The target was an acyltransferase from Bacteroides fragilis.

Target sequence: MFSHLITIGNNVTITHSTLIAHDASTKRPLGYSKVGKITIGDDVFIGHGSIILGNTSIGNKVIIGAGSVVCKNIPENSVACGNPIRIICTYDEYIKKNKTLLQNSPVSNILFSQKSSKDKEEQAGLLLNKWGYDL

Starting nanobody, numbered sequentially along the chain: EVQLVESGGGLVQTGDSLRLSCAASGSVSVFLYMAWFRQAPGKQRELVARVDYNDDIDYADFAKVRFTISRDTAKQTVYLQMSSLRPEDTAVYYCAVYYNSRDYWGQGTQVTVSS

The two are predicted to dock like this:
């Protein structure tokens, strides 16, 4: 609804999330609904089940954790989550940490669509109370 | 590019109050933090106060009681209210903001507290 108020940049992944540019909370008492633009930059990942409120901007190189409520602007180079949203670390820090973990964690280089039952069992067997990485 | 302009420094007497302001300009809508630092002659630059995106505030021990940091996000301005000033508060006060993996610094404003 109100998609003309929404701008989304390049390389953006939005996972089962809701963008709310229209807010009727003021309709009854004031006769008018609130509306606000939503602007999302480049290289953004929005985790499952998040809600993006109107009058917000999300900068470039941002990761929004699952189940978050974006109720204020998110600067570029950020990892954020929660309700209300909070900054956890920078995007660069998050990627650096994960690059290090990638070197010391189980990695599958077989696309999911090409995995055999044996490939899946082997992957599952390596993931014991830890993250792994999948092509 | 971010540009910072500090103001409000000057010569005051022991016990006076002073309010520093720092306005940020540029095409940036929000900073990860805004802060005040100071540098007295012959000493290293030290944090005075910082307010981050989460509205968490960090004060240096010497500032906790007498100084208050605040910000106006609509004006992209950070303030330092200094009260009960002492001669040891004499320093150049620098505004800093953090954006795009780097700090940006103002030119500094002199605060001088006489006996």
């Amino acid at each position: 609804m109100f998609s003309h108020l929404i701008t989304i940049g390049n390389n953006v992944t939005i996972t089962h999330s809701t963008l709310i540019a229209h807010d009727a909370s003021t309709k009854r008492p004031l006769g008018y609904s609130k509306v606000g633009k939503i602007t999302i930059g480049d290289d953004v990942f929005i985790g499952h089940g998040s809600i993006i409120l109107g009058n917000t901007s999300i900068g470039n190189k941002v990761i929004i954790g699952a189940g978050s409520v974006v109720c204020k602007n998110i600067p570029e180079n950020s990892v954020a989550c929660g309700n209300p949203i909070r900054i956890i670390c920078t995007y660069d820090e998050y990627i650096k940490k994960n690059k290090t973990l990638l070197q010391n964690s189980p990695v599958s280089n077989i696309l999911f669509s090409q995995k055999s039952s044996k490939d899946k069992e082997e992957q599952a067997g390596l993931l014991l109370n830890k993250w792994g990485y999948d092509l | 590019e971010v540009q910072l302009v500090e103001s409000g420094g000057g010569l005051v007497q022991t016990g006076d109050s002073l309010r520093l302001s720092c306005a940020a300009s540029g095409s940036v809508s929000v900073f990860l933090y805004m802060a005040w630092f100071r540098q007295a002659p012959g000493k290293q630059r030290e944090l005075v106060a910082r307010v981050d995106y989460n509205d968490d505030i960090d004060y240096a021990d010497f500032a906790k009681v007498r100084f208050t940091i605040s910000r106006d996000t609509a004006k992209q301005t950070v303030y330092l209210q200094m009260s009960s000033l002492r001669p040891e508060d004499t320093a150049v006060y620098y505004c800093a903001v953090y954006y795009n993996s780097r700090d940006y610094w103002g030119q500094g404003t002199q605060v001088t507290v006489s006996s």

All structures and binding effects described here were model predictions, and experiments might show something different.

The first round tested S29L in the binder's CDR1. The starting design had no reliable placement on the target, so S29 had no assignable partners. Here the swap kept predicted binding about steady. The variant could not be placed either, suggesting that a larger, nonpolar side chain at this position was not enough to define an interface. The starting design remained the baseline, the best design so far.

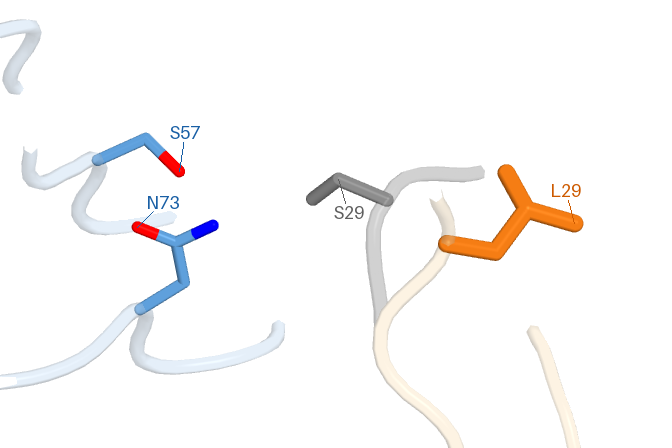
S29L near target S57 and N73, with the old side chain in gray, the new one in orange and target residues in blue. Here and below, any dashes link polar atoms that lie close in one sampled model; the text goes by what most predictions agree on, which may be fewer bonds.

Round 2 removed a hydroxyl from CDR2 with Y53F, again at a residue with no defined contacts. Predicted affinity for the target after the swap was reduced. With neither design reliably placed, contacts could not explain the loss, and Y53 stayed.

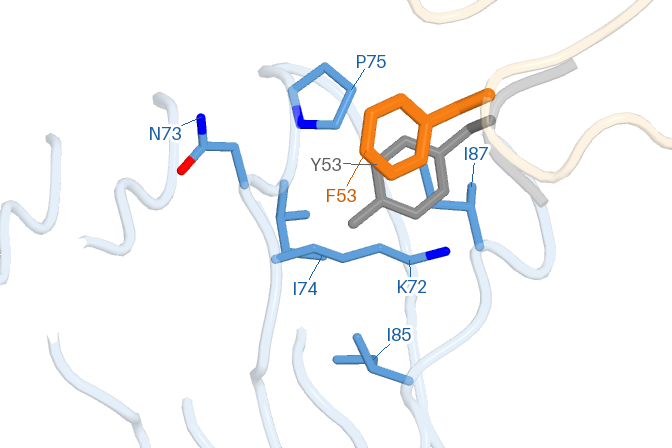
Y53F beside target K72, N73, P75, I85 and I87.

Round 3 made S29L+V30A, at adjacent CDR1 residues that had no established partners. Per the model, the pair probably enhanced recognition of the target greatly, and it became the baseline. The binder now had a defined pose, in which L29 lay against target S57 and hydrogen-bonded through its backbone to target N73, while A30 rested on target P75. Since S29L alone had changed little, V30A made the difference, at least alongside L29. Alanine's single methyl group may have let the loop approach the proline ring more closely than branched valine allowed.

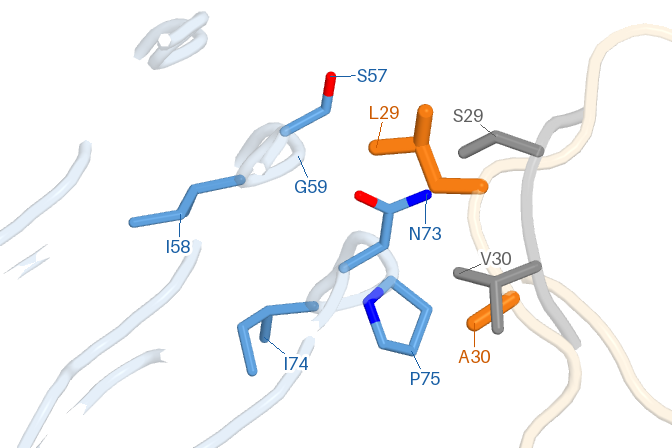
S29L+V30A with target S57, N73 and P75.

In round 4, Y99H+N100S altered two CDR3 residues that both leaned on target E76. The pair had essentially no computed effect on binding and was not kept. Both new residues still met E76, and S100 hydrogen-bonded to it. In CDR1, A30 gained contact with target N73 as L29 lost its backbone bond there, so gains and losses may have cancelled.

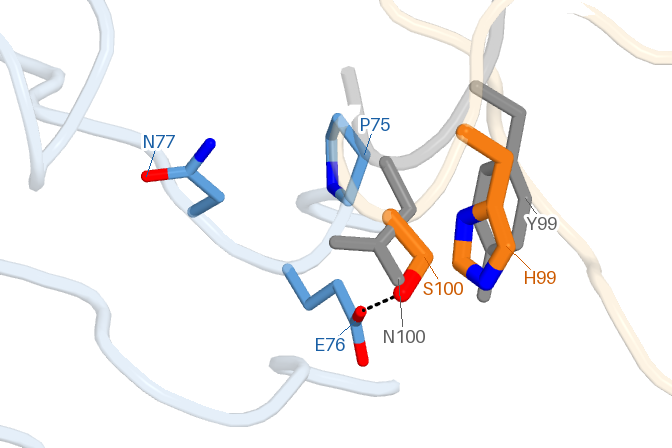
Y99H+N100S next to target P75, E76 and N77.

Round 5 applied L29S+A30I, replacing the leucine that met target S57 and N73 and the alanine on target P75. With these swaps, the modelled association seemed to deteriorate sharply, and no dependable pose remained. Isoleucine plausibly brought back the crowding suspected for valine, although the loss of leucine could also have contributed.

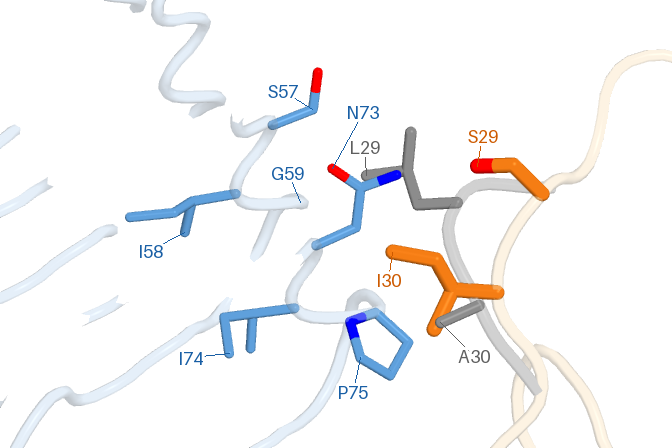
L29S+A30I laid onto the baseline pose, near target S57, N73 and P75.

Round 6 changed only the alanine resting on target P75, through A30T. Here the swap lowered predicted binding, and the binder's placement became uncertain. Like valine and isoleucine, threonine branches at its first side-chain carbon, so the result supported the inference that there was little room beside the proline.

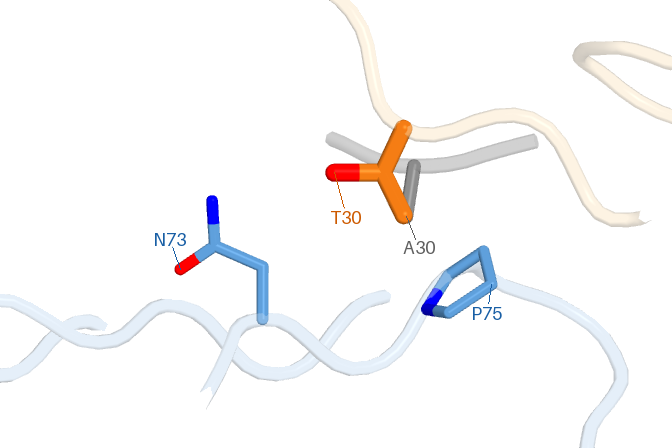
A30T alongside target N73 and P75.

Round 7 combined Y53F+S101T. In the baseline, Y53 lay against target K72, N73, P75 and I87 and hydrogen-bonded to the N73 backbone, while S101 in CDR3 hydrogen-bonded to target N77. Computed affinity after the pair was greatly reduced, and the variant lacked a settled pose. Phenylalanine could not supply the tyrosine's hydroxyl bond, a likely cost, but threonine's added methyl group may also have interfered.

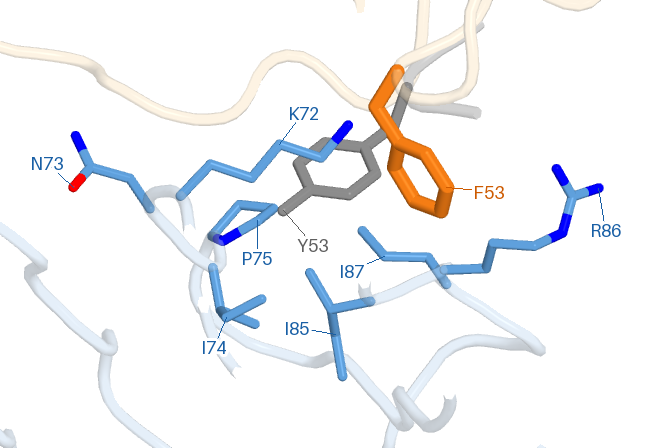
Y53F from round 7, overlaid on the baseline pose among target K72, N73, P75 and I87.

In round 8, L29H+A30S put polar side chains in place of the leucine on target S57 and the alanine on target P75. According to the model, the pair probably impaired recognition severely. No trustworthy pose emerged. Burying polar groups without good partners is costly, which might have mattered even for a residue as small as serine, though the two swaps were not separated.

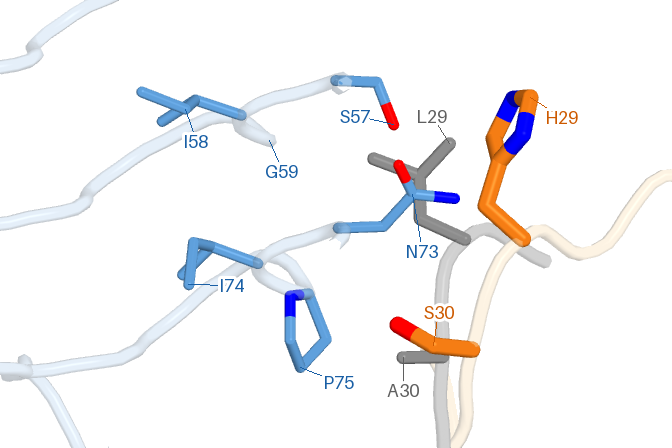
L29H+A30S near target S57, N73 and P75.

Round 9 tested L32R, at a CDR1 leucine in contact with target P75 and I87. The swap was predicted to be strongly unfavorable for binding, and the binder could no longer be placed with confidence. A long, charged arginine was probably a poor match for the space beside these two nonpolar residues.

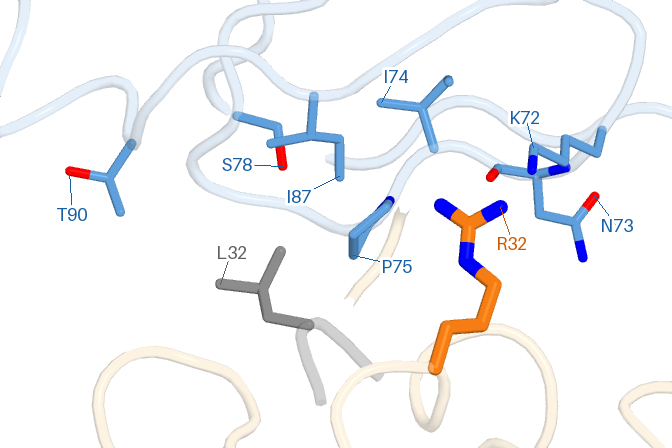
L32R superimposed on the baseline pose, with target P75, S78 and I87.

Round 10 made Y53F+Y99D, changing the tyrosine bonded to the backbone of target N73 and the tyrosine resting on target E76. With this pair, the computed association seemed to weaken greatly, leaving no defined pose. Besides the missing hydroxyl at position 53, an aspartate near E76 would have brought two negative charges together. Either could have accounted for the loss.

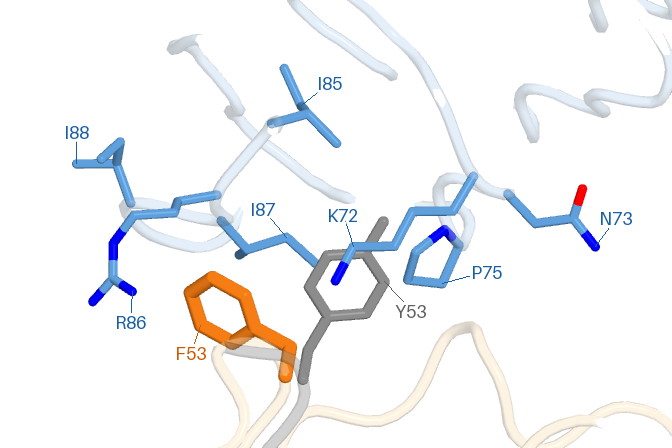
Y53F from round 10, laid onto the baseline pose beside target K72, N73, P75 and I87.

Round 11 introduced L29H+N100K, where L29 had met target S57 and N73, and N100 had met target E76. Here the swaps lowered expected binding, so the round 3 design remained the baseline. H29 only grazed S57 and N73, although binder A30 gained contact with N73. K100 lay against E76 without forming a salt bridge, so the added charge apparently did not make up for the looser fit at position 29.

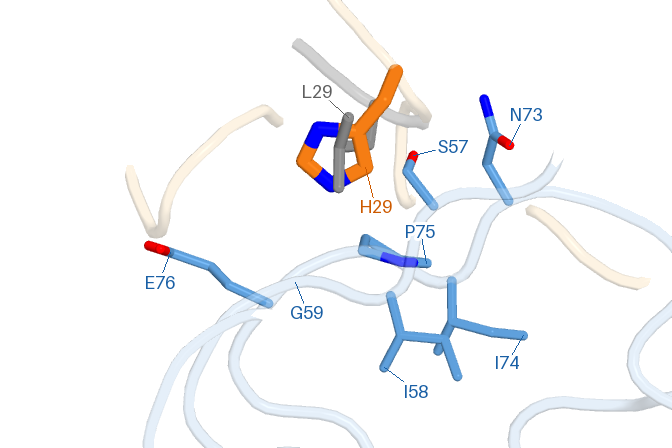
L29H with target S57, N73 and their neighbors.

Round 12 tested L32H+Y98R. L32 sat against target P75 and I87, whereas Y98 in CDR3 had no consistent contact with the target. Predicted affinity after the pair was improved, and both swaps entered the baseline. H32 kept the contact with P75 and added hydrogen bonds to target S78 and the backbone of target N77, while R98 found no steady partner. Unlike arginine at position 32, the compact histidine ring seemed able to fit beside the proline while satisfying nearby polar groups. That was a plausible source of the gain, but neither swap was tested alone.

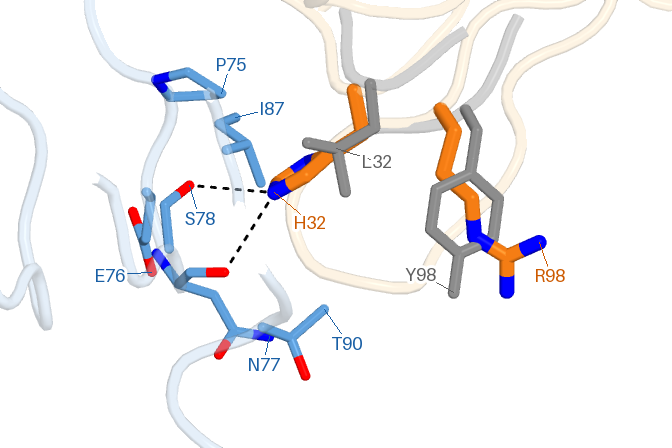
L32H+Y98R, shown with target P75, N77, S78 and I87.

Round 13 applied L29I+A30N. In the new baseline, the L29 backbone hydrogen-bonded to target N73, and A30 touched target N73 and P75. Per the model, the pair probably impaired recognition by a wide margin. I29 scarcely reached N73, while N30 met target K72 and N73 and bonded to the N73 backbone, but no longer touched P75. The new hydrogen bond apparently could not replace the close fit of the original pair.

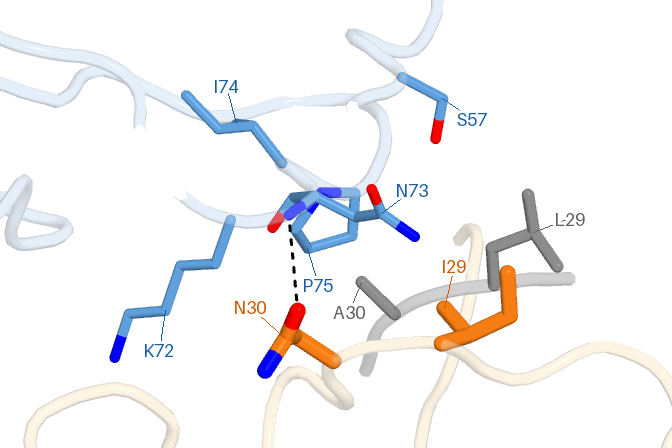
L29I+A30N beside target S57, K72, N73 and P75.

In round 14, F31L replaced a CDR1 phenylalanine that made no persistent contact with the target. The swap was computed to be highly unfavorable, and the pose became unreliable. Direct contacts did not explain this. The aromatic ring may have supported the loop shape that presented the binder's A30 and H32.

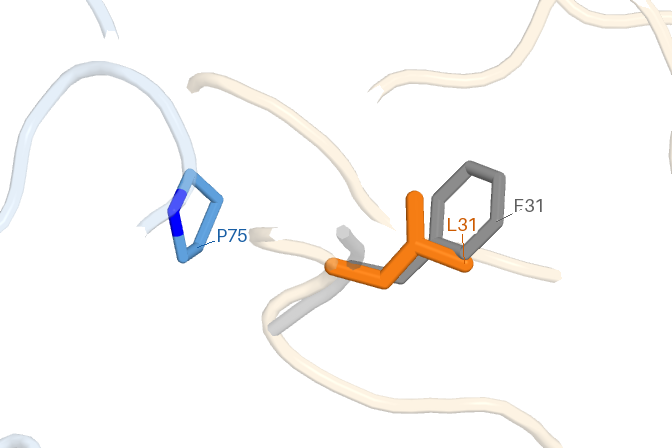
F31L overlaid on the baseline pose near target P75.

Round 15 made L29V, at the residue whose backbone bonded to target N73. With this swap, the modelled association seemed to hold, and the baseline kept leucine. V29 rested against N73 without that bond, and binder H32 gained packing against target S78. Position 29 thus appeared to tolerate a smaller aliphatic side chain.

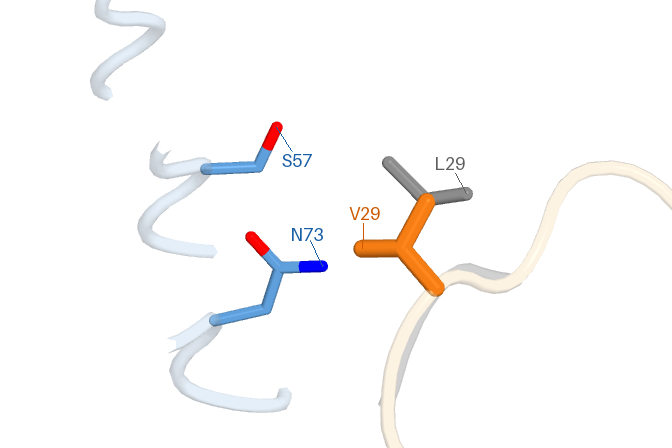
L29V next to target S57 and N73.

Round 16 tested Y99H alone, at a tyrosine that by then only brushed target P75 and E76. Here the swap raised predicted binding and was carried into the baseline. H99 touched the same residues just as lightly, so its contacts offered no explanation. The swap had brought no gain in round 4, but it had then been paired with N100S and had preceded L32H+Y98R, suggesting that its value depended on the surrounding sequence.

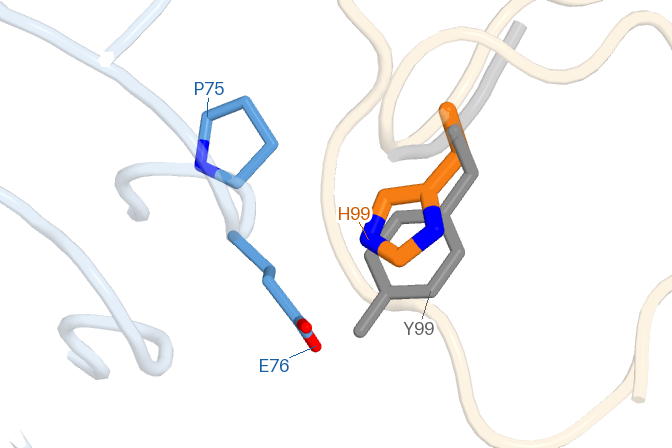
Y99H alongside target P75 and E76.

Round 17 restored two starting residues with L29S+H32L. L29 now lay against target N73, and H32 touched target P75 and I87 while bonding to S78 and the N77 backbone. Expected affinity after the pair was reduced. S29 hydrogen-bonded to target S57 and, through its backbone, to N73, but L32 retained only the contact with I87. Losing the histidine's interactions probably outweighed what serine added, although the swaps were made together.

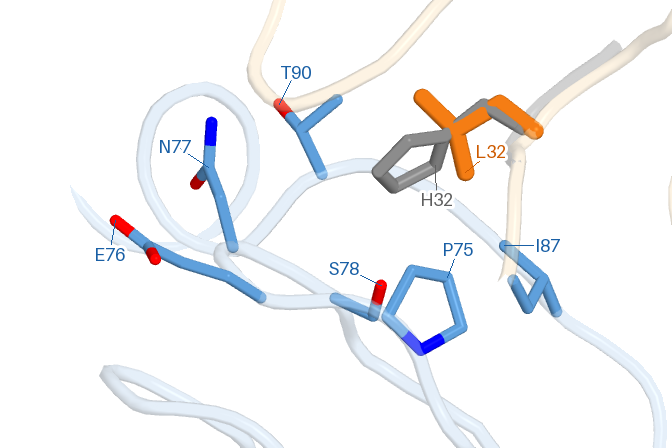
H32L among target P75, N77, S78 and I87.

Round 18 combined F31I+S101L, where F31 lightly touched target P75 and S101 hydrogen-bonded to target N77. By the model's account, the pair probably impaired recognition severely. I31 had no stable contact, and L101 lay against target E76 and N77 without the serine's bond. Binder H32 also lost its bonds to target N77 and S78 and its contact with I87, bonding instead to the E76 backbone. One or both swaps therefore seemed to have disturbed the interface beyond their own positions.

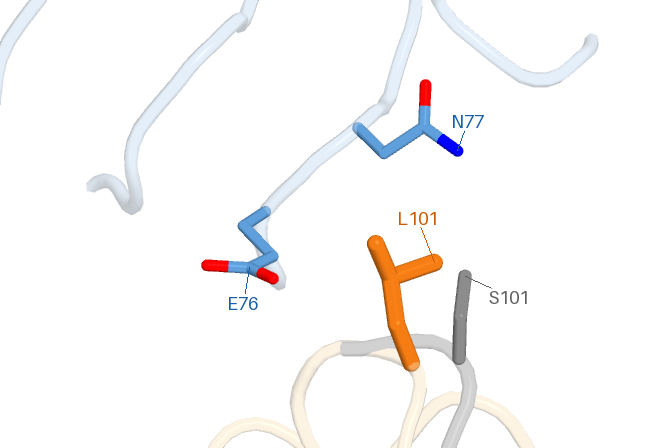
S101L near target E76 and N77, with the baseline binder laid onto the variant's pose.

The best design overall came from round 16 and carried S29L+V30A+L32H+Y98R+Y99H. It was predicted to bind far better than the starting nanobody, with a confidently modelled interface.

Final sequence: EVQLVESGGGLVQTGDSLRLSCAASGSVLAFHYMAWFRQAPGKQRELVARVDYNDDIDYADFAKVRFTISRDTAKQTVYLQMSSLRPEDTAVYYCAVRHNSRDYWGQGTQVTVSS

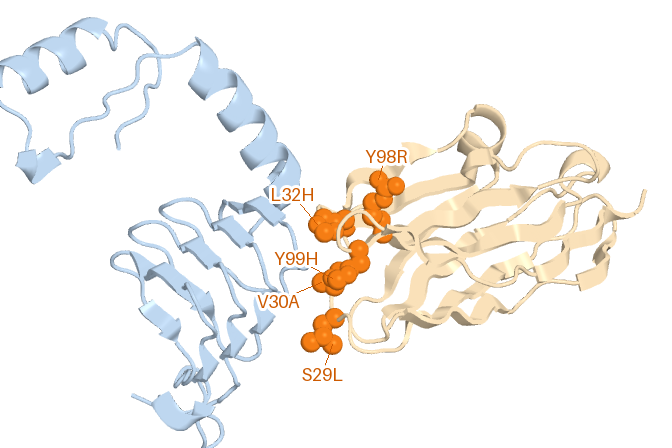
The whole final complex, with the target in pale blue, the binder in pale orange and side chains that differ from the start as orange spheres.

Taken together, the predictions favored a binder that fitted closely around target P75 and hydrogen-bonded to the residues on either side. In CDR1, this meant a small alanine at position 30, phenylalanine at 31, perhaps for loop support, and histidine at 32 to reach target N77 and S78 while touching P75 and I87. Leucine or valine served at position 29, beside target N73. In CDR2, the favored residue at 53 was tyrosine, which lay against target K72, N73, P75, I85 and I87 and bonded to the N73 backbone. Binder N54 bonded to the backbone of target I87, and binder D56 formed a salt bridge with target R86, though neither was varied. In CDR3, the small polar residues N100 and S101 supplied hydrogen bonds to the target's E76 and N77 segment, and histidine was preferred at 99 in the final context despite its slight contact.

The predictions disfavored branched or larger residues at binder position 30, replacement of the aromatic ring at 31, arginine at 32 and removal of the hydroxyl at 53. Histidine at 29, aspartate at 99, lysine at 100 and threonine or leucine at 101 also appeared in designs predicted to bind less well, but only alongside other swaps, so the case against each was weaker.